The surface covered by this antibody Fv lay on a carrier domain-containing protein from Paenibacillus. It comprised two helical stretches and a short loop, mixing valine, alanine and tryptophan with charged and polar side chains.

Target sequence: MNREEIERKVTAIVAQLLGTPDVERSVRLLGPQGVLDSVTVVRLIVWLEQEFQTTFDEEDLLIESLSSVDHIVRFIEERVSLPHGADSGRNN

Starting Fv: VH: EVKLVESGGGLVKPGGSLKLSCTASGITLSDNEISWVRQIPEKRLEWVASILTADVTYYPDSVKGRFTISRDNVRNILYLQMSSLRSEDTALYYCARLGSEDYWGQGTLVTVSS VL: DIVMTQAAFSNPVTLGTSASISCRSTKSLLVGEGNAALYWYLQKPGQSPQLLIYQFSNRFSGVPDRFSSSGSGTDFTLRISRVEAEDVGVYYCAQDFTPLWTFGGGTKLEIK

Predicted structure:
């Protein structure tokens, strides 16, 4: 899954949970000044975990990794696109 | 006033294909999550597809790989392309906006029978 | 997949009394304090489904306050006080805890 596809999916999930079709990539989502309330943050995490088949631990939630669409995309890209057996393990 | 109208249902043989349409007015499909939900008469509702903004799609395992949800944002029409149809796919198919909104069409009947 | 389970029939009720409809999920639907990704729909005879309750306990616009929802993370109850003849139909619970929606099998409300 390339960065463009990750970006499209993350943006769509955030837009759905915010109830708006337009989401600025740099808008702060989490934290005291974030636009998401605590309920929506939990839903965001669950939907991202389902979409990308990954998990977020407590340290991930404390870091800036989920603070905006841009940060989420980078975080997911690092976990999904790392050059290991994920995409080619069966073929080697 | 939001209105969703399904069409394209009919009789089809097992293994066949059918494309359903949902014409929308009063709601912009490109701005909304829209879904297909089916119902076997006197039986439960079953969600079968959703499309979010930017054409991100979801399917249950029961139809994944056989059904494709899509939309034409210019004409404001939602589609469900169904292939490899089975008798179990026989149902009334609704176009719906689920969740915190409440818009449903009247449904279009698909019958898969030899 | 999150499975939603309902009994097919409610206990029959007399008009003007209370009814309760139960729903259980195989996974907690909690999304925060006092909230869950749970929905209630009513399908009246010959009609499309209609939304009653969204996101656990919020009544949808136009839904009378005699409808209420309560529960825990996996056990939910729709309560209908002062049941009226127009409440006849099948009640479905549903969830969007993940983007993969599932519906319960529906509970038919029966009037004595």
């Amino acid at each position: 899954m390339n960065r463009e596809e990750i970006e499209r999916k993350v943006t769509a999930i955030v837009a759905q949970l915010l109830g708006t079709p337009d989401v600025e990539r740099s808008v702060r989502l989490l934290g005291p000044q974030g636009v998401l309330d605590s309920v929506t943050v939990v839903r965001l995490i669950v939907w991202l975990e389902q979409e990308f088949q990954t998990t977020f631990d407590e340290e991930d939630l404390l870091i800036e990794s989920l603070s905006s669409v841009d940060h989420i995309v980078r975080f997911i890209e690092e976990r999904v696109s790392l050059p290991h057996g994920a995409d080619s393990g069966r073929n080697n | 006033e939001v209105k969703l109208v399904e069409s394209g249902g009919g009789l089809v043989k097992p293994g066949g294909s059918l494309k359903l349409s949902c014409t929308a007015s009063g709601i912009t499909l490109s701005d909304n999550e829209i879904s297909w939900v089916r119902q076997i008469p006197e039986k439960r509702l079953e969600w079968v597809a959703s499309i979010l903004t930017a054409d991100v799609t979801y399917y249950p395992d029961s139809v994944k790989g056989r059904f494709t949800i899509s939309r034409d944002n210019v004409r404001n029409i939602l589609y469900l392309q169904m292939s490899s149809l089975r008798s179990e796919d026989t149902a009334l198919y609704y176009c719906a906006r689920l969740g915190s909104e409440d818009y449903w069409g009247q449904g279009t009947l698909v019958t898969v029978s030899s | 997949d999150i499975v939603m389970t309902q009994a097919a029939f409610s206990n029959p009720v007399t008009l003007g009394t209370s009814a309760s409809i139960s729903c259980r999920s195989t996974k907690s639907l909690l999304v925060g304090e006092g909230n869950a990704a749970l929905y209630w729909y009513l399908q009246k005879p010959g009609q499309s489904p209609q939304l009653l309750i969204y996101q656990f306990s919020n009544r949808f616009s136009g839904v009378p306050d005699r409808f209420s929802s309560s529960g825990s993370g996996t056990d939910f109850t729709l309560r209908i006080s002062r049941v009226e003849a127009e409440d006849v139909g099948v009640y479905y619970c549903a969830q969007d805890f993940t983007p993969l929606w599932t519906f319960g099998g529906g509970t038919k409300l029966e009037i004595k």

Nothing was tested at the bench: the structures and all effects on binding were a model's predictions. Residues were numbered sequentially along each chain, not by an antibody scheme. Those marked VH or VL belonged to the binder, and all others to the target. Each mutant was compared with the parent sequence, meaning the best design up to that point.

The first mutant combined VH p.Thr53Trp, VH p.Val56Trp and VL p.Phe97Leu. In CDR-H2, VH Thr53 had rested on the target's Pro21, and VH Val56 on Arg8, Lys9 and Ala12. In CDR-L3, VL Phe97 had touched Val46 and formed a backbone hydrogen bond with Trp47. The mutant ranked far worse and could not be placed reliably on the target. Two bulky indoles may have crowded CDR-H2, although no single substitution could be blamed.

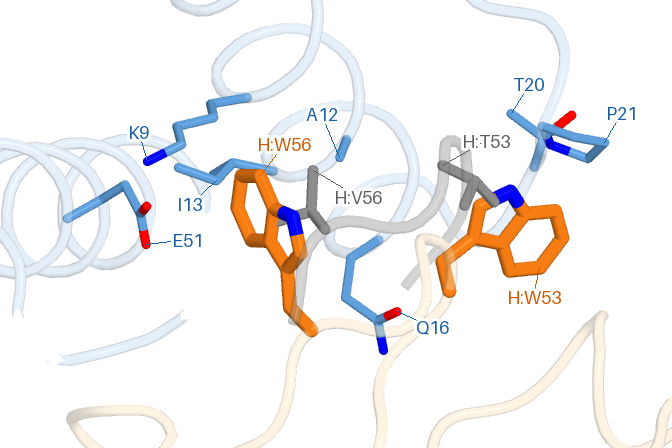
VH p.Val56Trp and p.Thr53Trp near Lys9, Ala12, Gln16 and Pro21, with old side chains in gray, new ones in orange and target residues in blue. Here and below, any dashes link polar atoms that lie close in one sampled model; a bond that most other predictions lack is treated as absent in the text.

VH p.Val56Pro changed only the valine that lay against helical Arg8, Lys9 and Ala12. The predicted effect was strongly negative, and no dependable binding geometry emerged. Proline is close to valine in size, but it restricts the backbone and lacks an amide hydrogen, so it may have distorted the loop.

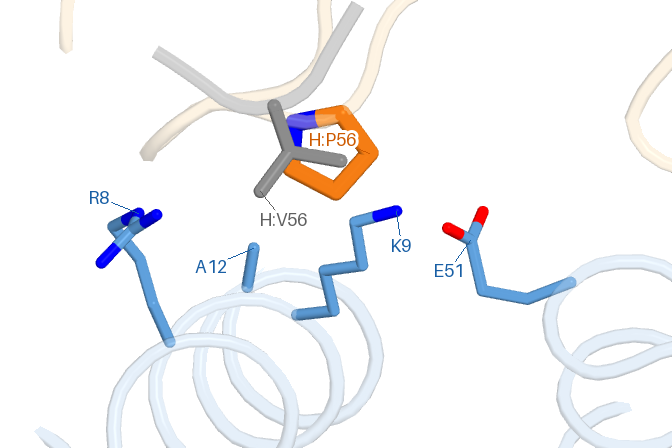
VH p.Val56Pro beside the target's Arg8, Lys9, Ala12 and Glu51.

VL p.Asp96Phe replaced a CDR-L3 aspartate that had formed a salt bridge with Arg43 and backbone hydrogen bonds with Arg43 and Trp47. The ranking was essentially unchanged, and the parent sequence was kept. The phenylalanine retained the backbone bond to Arg43 and leaned on Trp47. Aromatic packing may have made up for the lost polar contacts, which suggested that the salt bridge was replaceable.

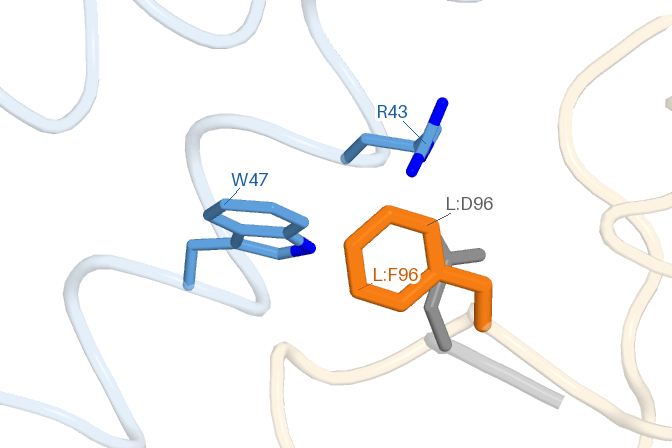
VL p.Asp96Phe with the target's Arg43 and Trp47.

Farther along that loop, VL p.Thr98Met altered a residue in contact with Gln50. This mutant was expected to be a much weaker binder. Its position on the target was uncertain, so contacts offered no explanation. Possibly a long, flexible side chain fitted this part of the loop less well than compact threonine.

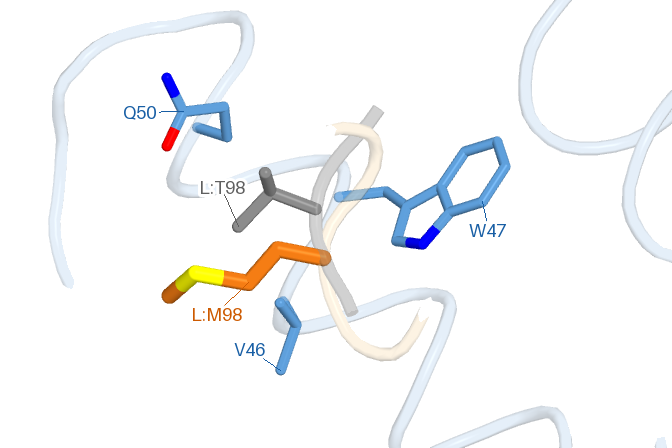
VL p.Thr98Met near the target's Val46, Trp47 and Gln50.

VL p.Leu100Phe exchanged another CDR-L3 residue that had touched Gln50. It ranked worse, and the model settled on no trustworthy arrangement of the complex. Both residues are hydrophobic, so the difficulty may have been the size and flat shape of the ring.

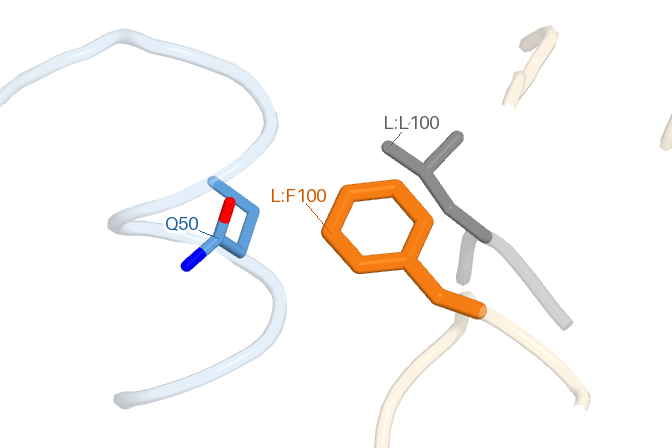
VL p.Leu100Phe next to the target's Gln50.

In CDR-H2, VH p.Tyr58Ser replaced a tyrosine that had both lain against Glu51 and hydrogen-bonded to it. A large negative effect was predicted, with no reliable placement of the Fv. Serine also carries a hydroxyl, but it probably could not reach the glutamate, and it offered no ring for packing.

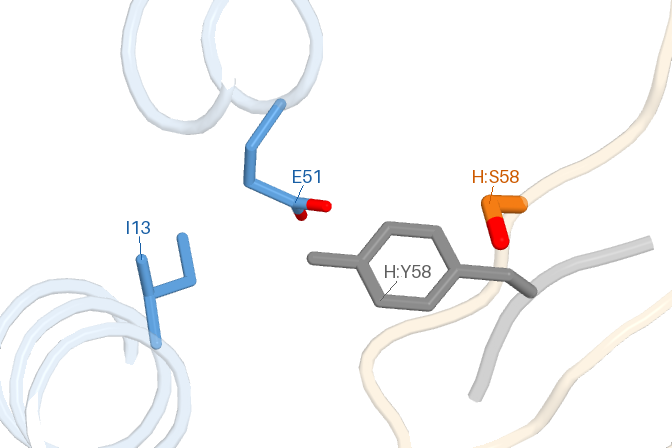
VH p.Tyr58Ser with the target's Ile13 and Glu51.

The next mutant carried VL p.Gln55Arg, VL p.Asp96Asn and VL p.Pro99Arg. VL Gln55, in CDR-L2, had only grazed Arg43. VL Asp96 had held its salt bridge to Arg43 and its backbone bonds, while VL Pro99 had sat against Trp47 and Gln50. The combination ranked far worse, leaving the new contacts uncertain. Adding two positive charges and removing a negative one near Arg43 may have caused repulsion, and losing the proline may have loosened CDR-L3, but these effects could not be separated.

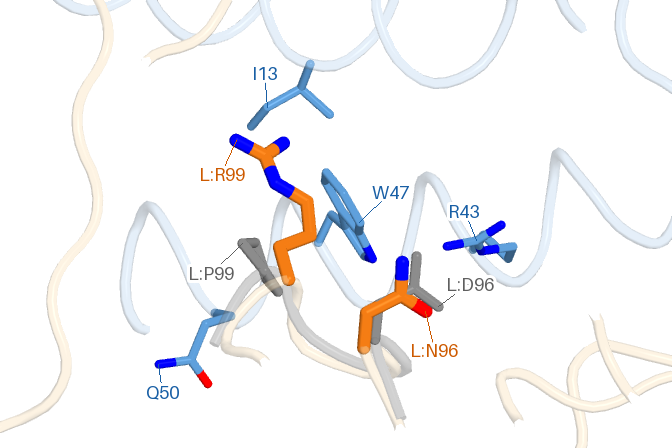
VL p.Pro99Arg and p.Asp96Asn, overlaid on the parent's pose, with the target's Ile13, Arg43, Trp47 and Gln50.

VL p.Asp96Gln, made alone, again replaced the aspartate paired with Arg43 and backbone-bonded to Arg43 and Trp47. The mutant was expected to be a stronger binder and became the parent sequence. Glutamine kept the backbone bond to Arg43, made a further hydrogen bond to it and packed against Trp47. Its longer, neutral side chain seemed to combine a polar link to the arginine, as aspartate had offered, with the tryptophan contact seen with phenylalanine.

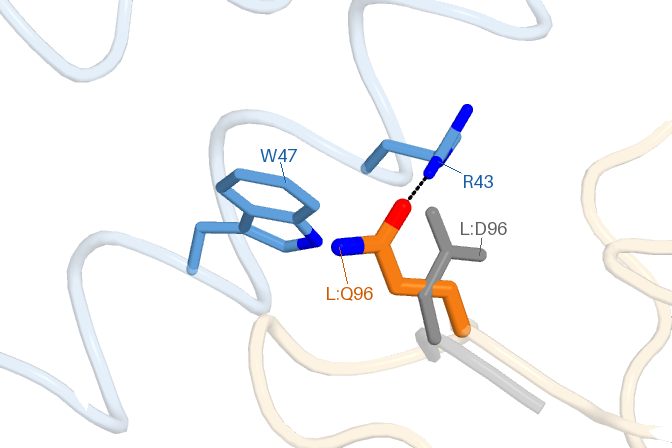
VL p.Asp96Gln alongside the target's Arg43 and Trp47.

On this background, VL p.Thr98Ser removed a methyl group from a threonine that now rested on Val46. The predicted effect was neutral, and the substitution was not retained. Serine only brushed Val46 and Trp47, implying that the threonine's packing had contributed little.

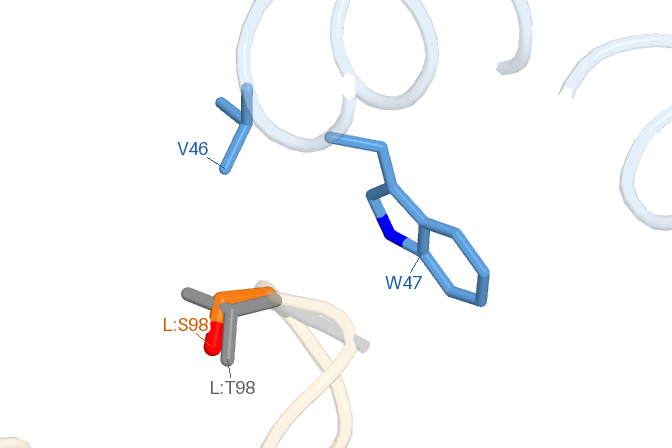
VL p.Thr98Ser near the target's Val46 and Trp47.

In CDR-L1, VL p.Val31Leu lengthened a side chain lying against Val39 and Arg43. It ranked far better and was carried forward. Leucine touched the same residues, while elsewhere VL Gln55 gained a hydrogen bond to Arg43 and VL Thr98 eased away from Val46. The extra reach may have filled the space beside Val39 and the arginine's nonpolar stem more snugly, helping to position its charged end for hydrogen bonding.

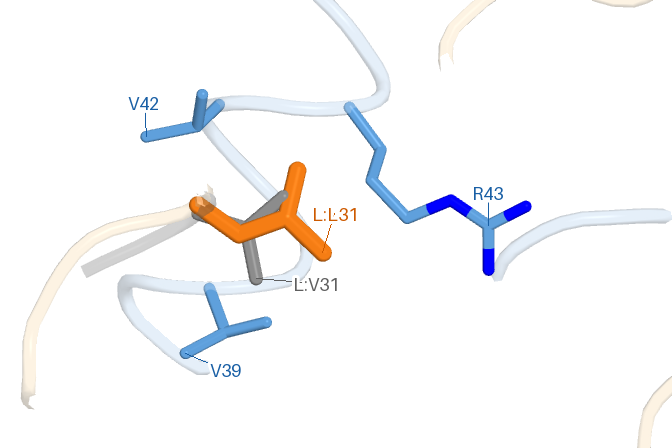
VL p.Val31Leu with the target's Val39, Val42 and Arg43.

VL p.Thr98Lys changed a threonine that by then only skimmed Val46, Trp47 and Gln50. A weaker binder was predicted. Lysine made the same marginal contacts, so these did not explain the loss. Together with the methionine and serine mutants, the result suggested that this position preferred short side chains.

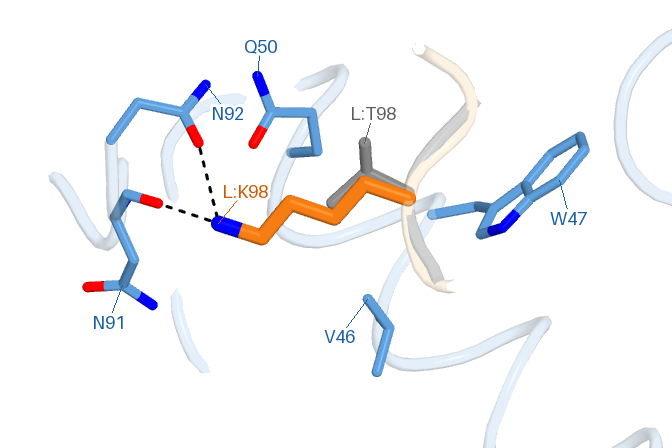
VL p.Thr98Lys with the target's Val46, Trp47, Gln50, Asn91 and Asn92.

Another mutant joined VH p.Ala54Gly, VL p.Leu31Val and VL p.Asn35Tyr. VH Ala54 had touched Arg8 and formed a backbone hydrogen bond with it, VL Leu31 had covered Val39 and Arg43, and VL Asn35 had met Val39. The predicted effect was strongly negative. Glycine kept the backbone bond but lost the packing, while both new VL residues kept their predecessors' partners. Arg43 lost its hydrogen bond with VL Gln55 and its backbone bond with VL Gln96. Given the earlier single substitution, the return to valine probably contributed, though the other changes may have added to the cost.

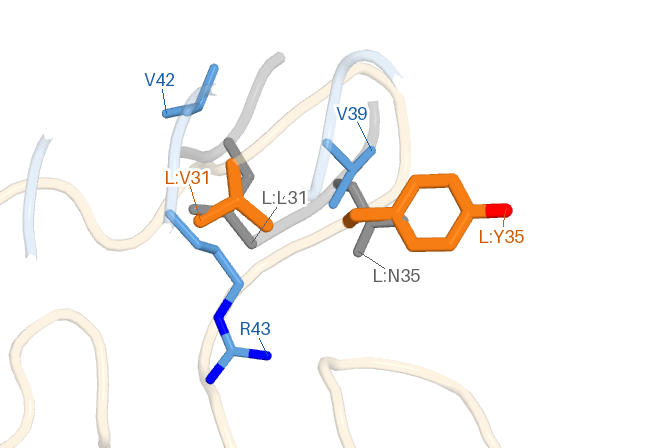
VL p.Leu31Val and p.Asn35Tyr beside the target's Val39, Val42 and Arg43.

VL p.Leu31Pro put a cyclic residue in place of the leucine on Val39 and Arg43. It ranked about level with the parent sequence, so leucine stayed. Proline contacted Val39 and Val42, and the interface shifted around it. VL Glu33 gained a backbone hydrogen bond with Ser38, VL Ala37 met Arg43, and VL Phe97 reached Val42. Packing was lost between VH Leu52 and Ala12, VH Tyr58 and Glu51, and VL Asn35 and Val39. The gains and losses apparently balanced.

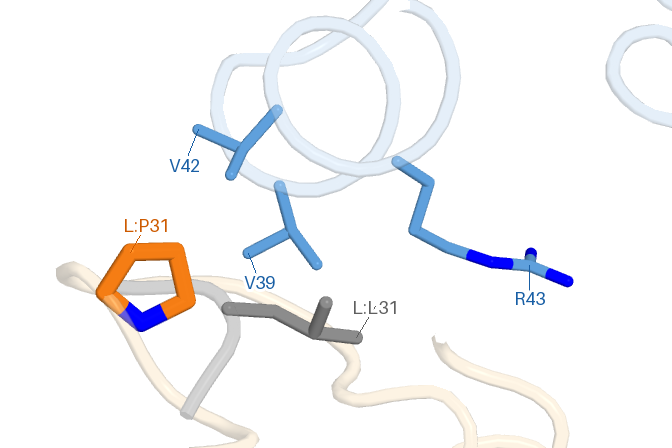
VL p.Leu31Pro near the target's Val39, Val42 and Arg43.

VH p.Asp31Gly, VH p.Ala54Tyr and VL p.Leu30Phe were then made together. VH Asp31, in CDR-H1, had rested on Pro21, VH Ala54 had packed against Arg8 with a backbone bond to it, and VL Leu30 had scarcely reached Val42. The mutant ranked better, and all three substitutions entered the parent sequence.

VH Tyr54 kept the backbone bond, spread across Arg8, Thr11, Ala12 and Asp22, and hydrogen-bonded to Asp22. VH Gly31 hardly met Pro21, and VL Phe30 had no consistent target contact. Nearby, VH Asn32 gained contact with Gly19 and a hydrogen bond to the Thr20 backbone, VH Thr53 reached Ala12, and VH Glu33 lost a hydrogen bond to Gln16. A tyrosine bridging helix and loop was one plausible source of the gain, and a more flexible CDR-H1 another, but no substitution was tested alone.

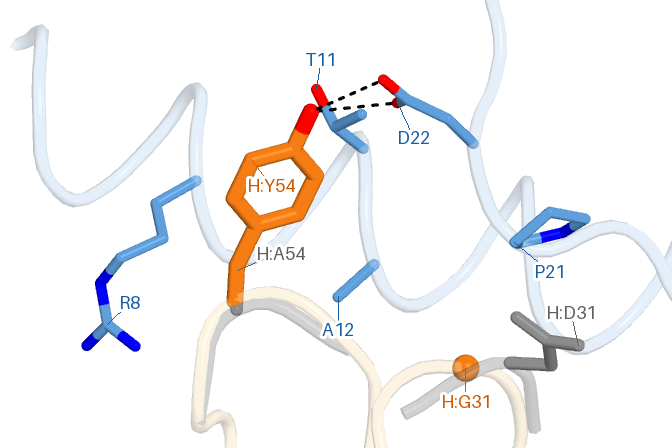
VH p.Ala54Tyr and p.Asp31Gly with the target's Arg8, Thr11, Ala12, Pro21 and Asp22.

VH p.Asn32Tyr replaced the asparagine that now touched Gly19 and bonded to the Thr20 backbone. Predicted binding was about the same, and asparagine was kept. The tyrosine lay against Thr20 and Pro21, while VH Glu33 regained its earlier hydrogen bond to Gln16 in place of a backbone one. Ring packing seemed to be an even trade for the asparagine's polar contact.

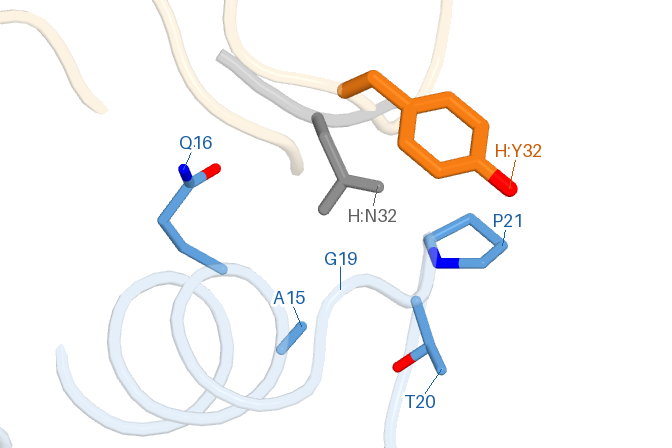
VH p.Asn32Tyr near the target's Gln16, Gly19, Thr20 and Pro21.

The best design overall carried VH p.Asp31Gly and p.Ala54Tyr with VL p.Leu30Phe, p.Val31Leu and p.Asp96Gln. It was expected to be a much stronger binder than the starting Fv, and its interface was modelled with confidence.

Final Fv: VH: EVKLVESGGGLVKPGGSLKLSCTASGITLSGNEISWVRQIPEKRLEWVASILTYDVTYYPDSVKGRFTISRDNVRNILYLQMSSLRSEDTALYYCARLGSEDYWGQGTLVTVSS VL: DIVMTQAAFSNPVTLGTSASISCRSTKSLFLGEGNAALYWYLQKPGQSPQLLIYQFSNRFSGVPDRFSSSGSGTDFTLRISRVEAEDVGVYYCAQQFTPLWTFGGGTKLEIK

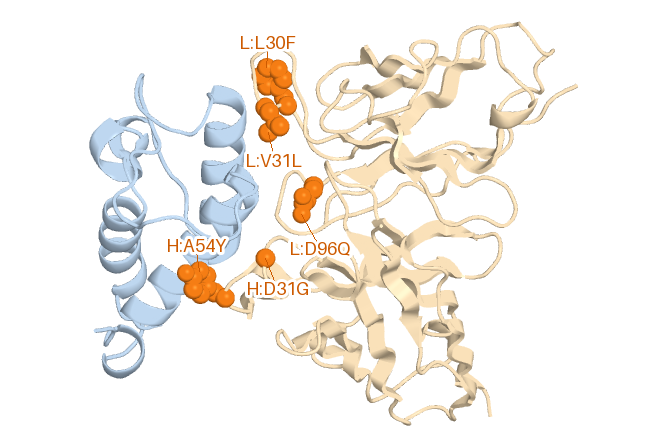
The whole final complex, with the target in pale blue, the binder in pale orange and side chains that differ from the start as orange spheres.

On the VL side, the predictions favored surrounding the target's Arg43 with neutral hydrogen-bonding partners, namely VL Tyr39, Gln55 and Gln96, and covering the neighboring valines and Trp47 with nonpolar surface. The clearest gains came from glutamine at VL 96 and leucine at VL 31, where proline did about as well. VL Phe97 and Pro99 completed the packing on Val46, Trp47 and Gln50.

On the VH side, they favored valine at VH 56 against the helix and tyrosine at VH 58 reaching Glu51. Tyrosine at VH 54, spanning Arg8 to Asp22, was supported only as part of a combination, and either asparagine or tyrosine at VH 32 suited the target's loop. The predictions argued against proline at VH 56, serine at VH 58, long side chains at VL 98 and phenylalanine at VL 100. Less certainly, because the evidence came from combined substitutions, they also disfavored paired tryptophans in CDR-H2 and added positive charge near Arg43.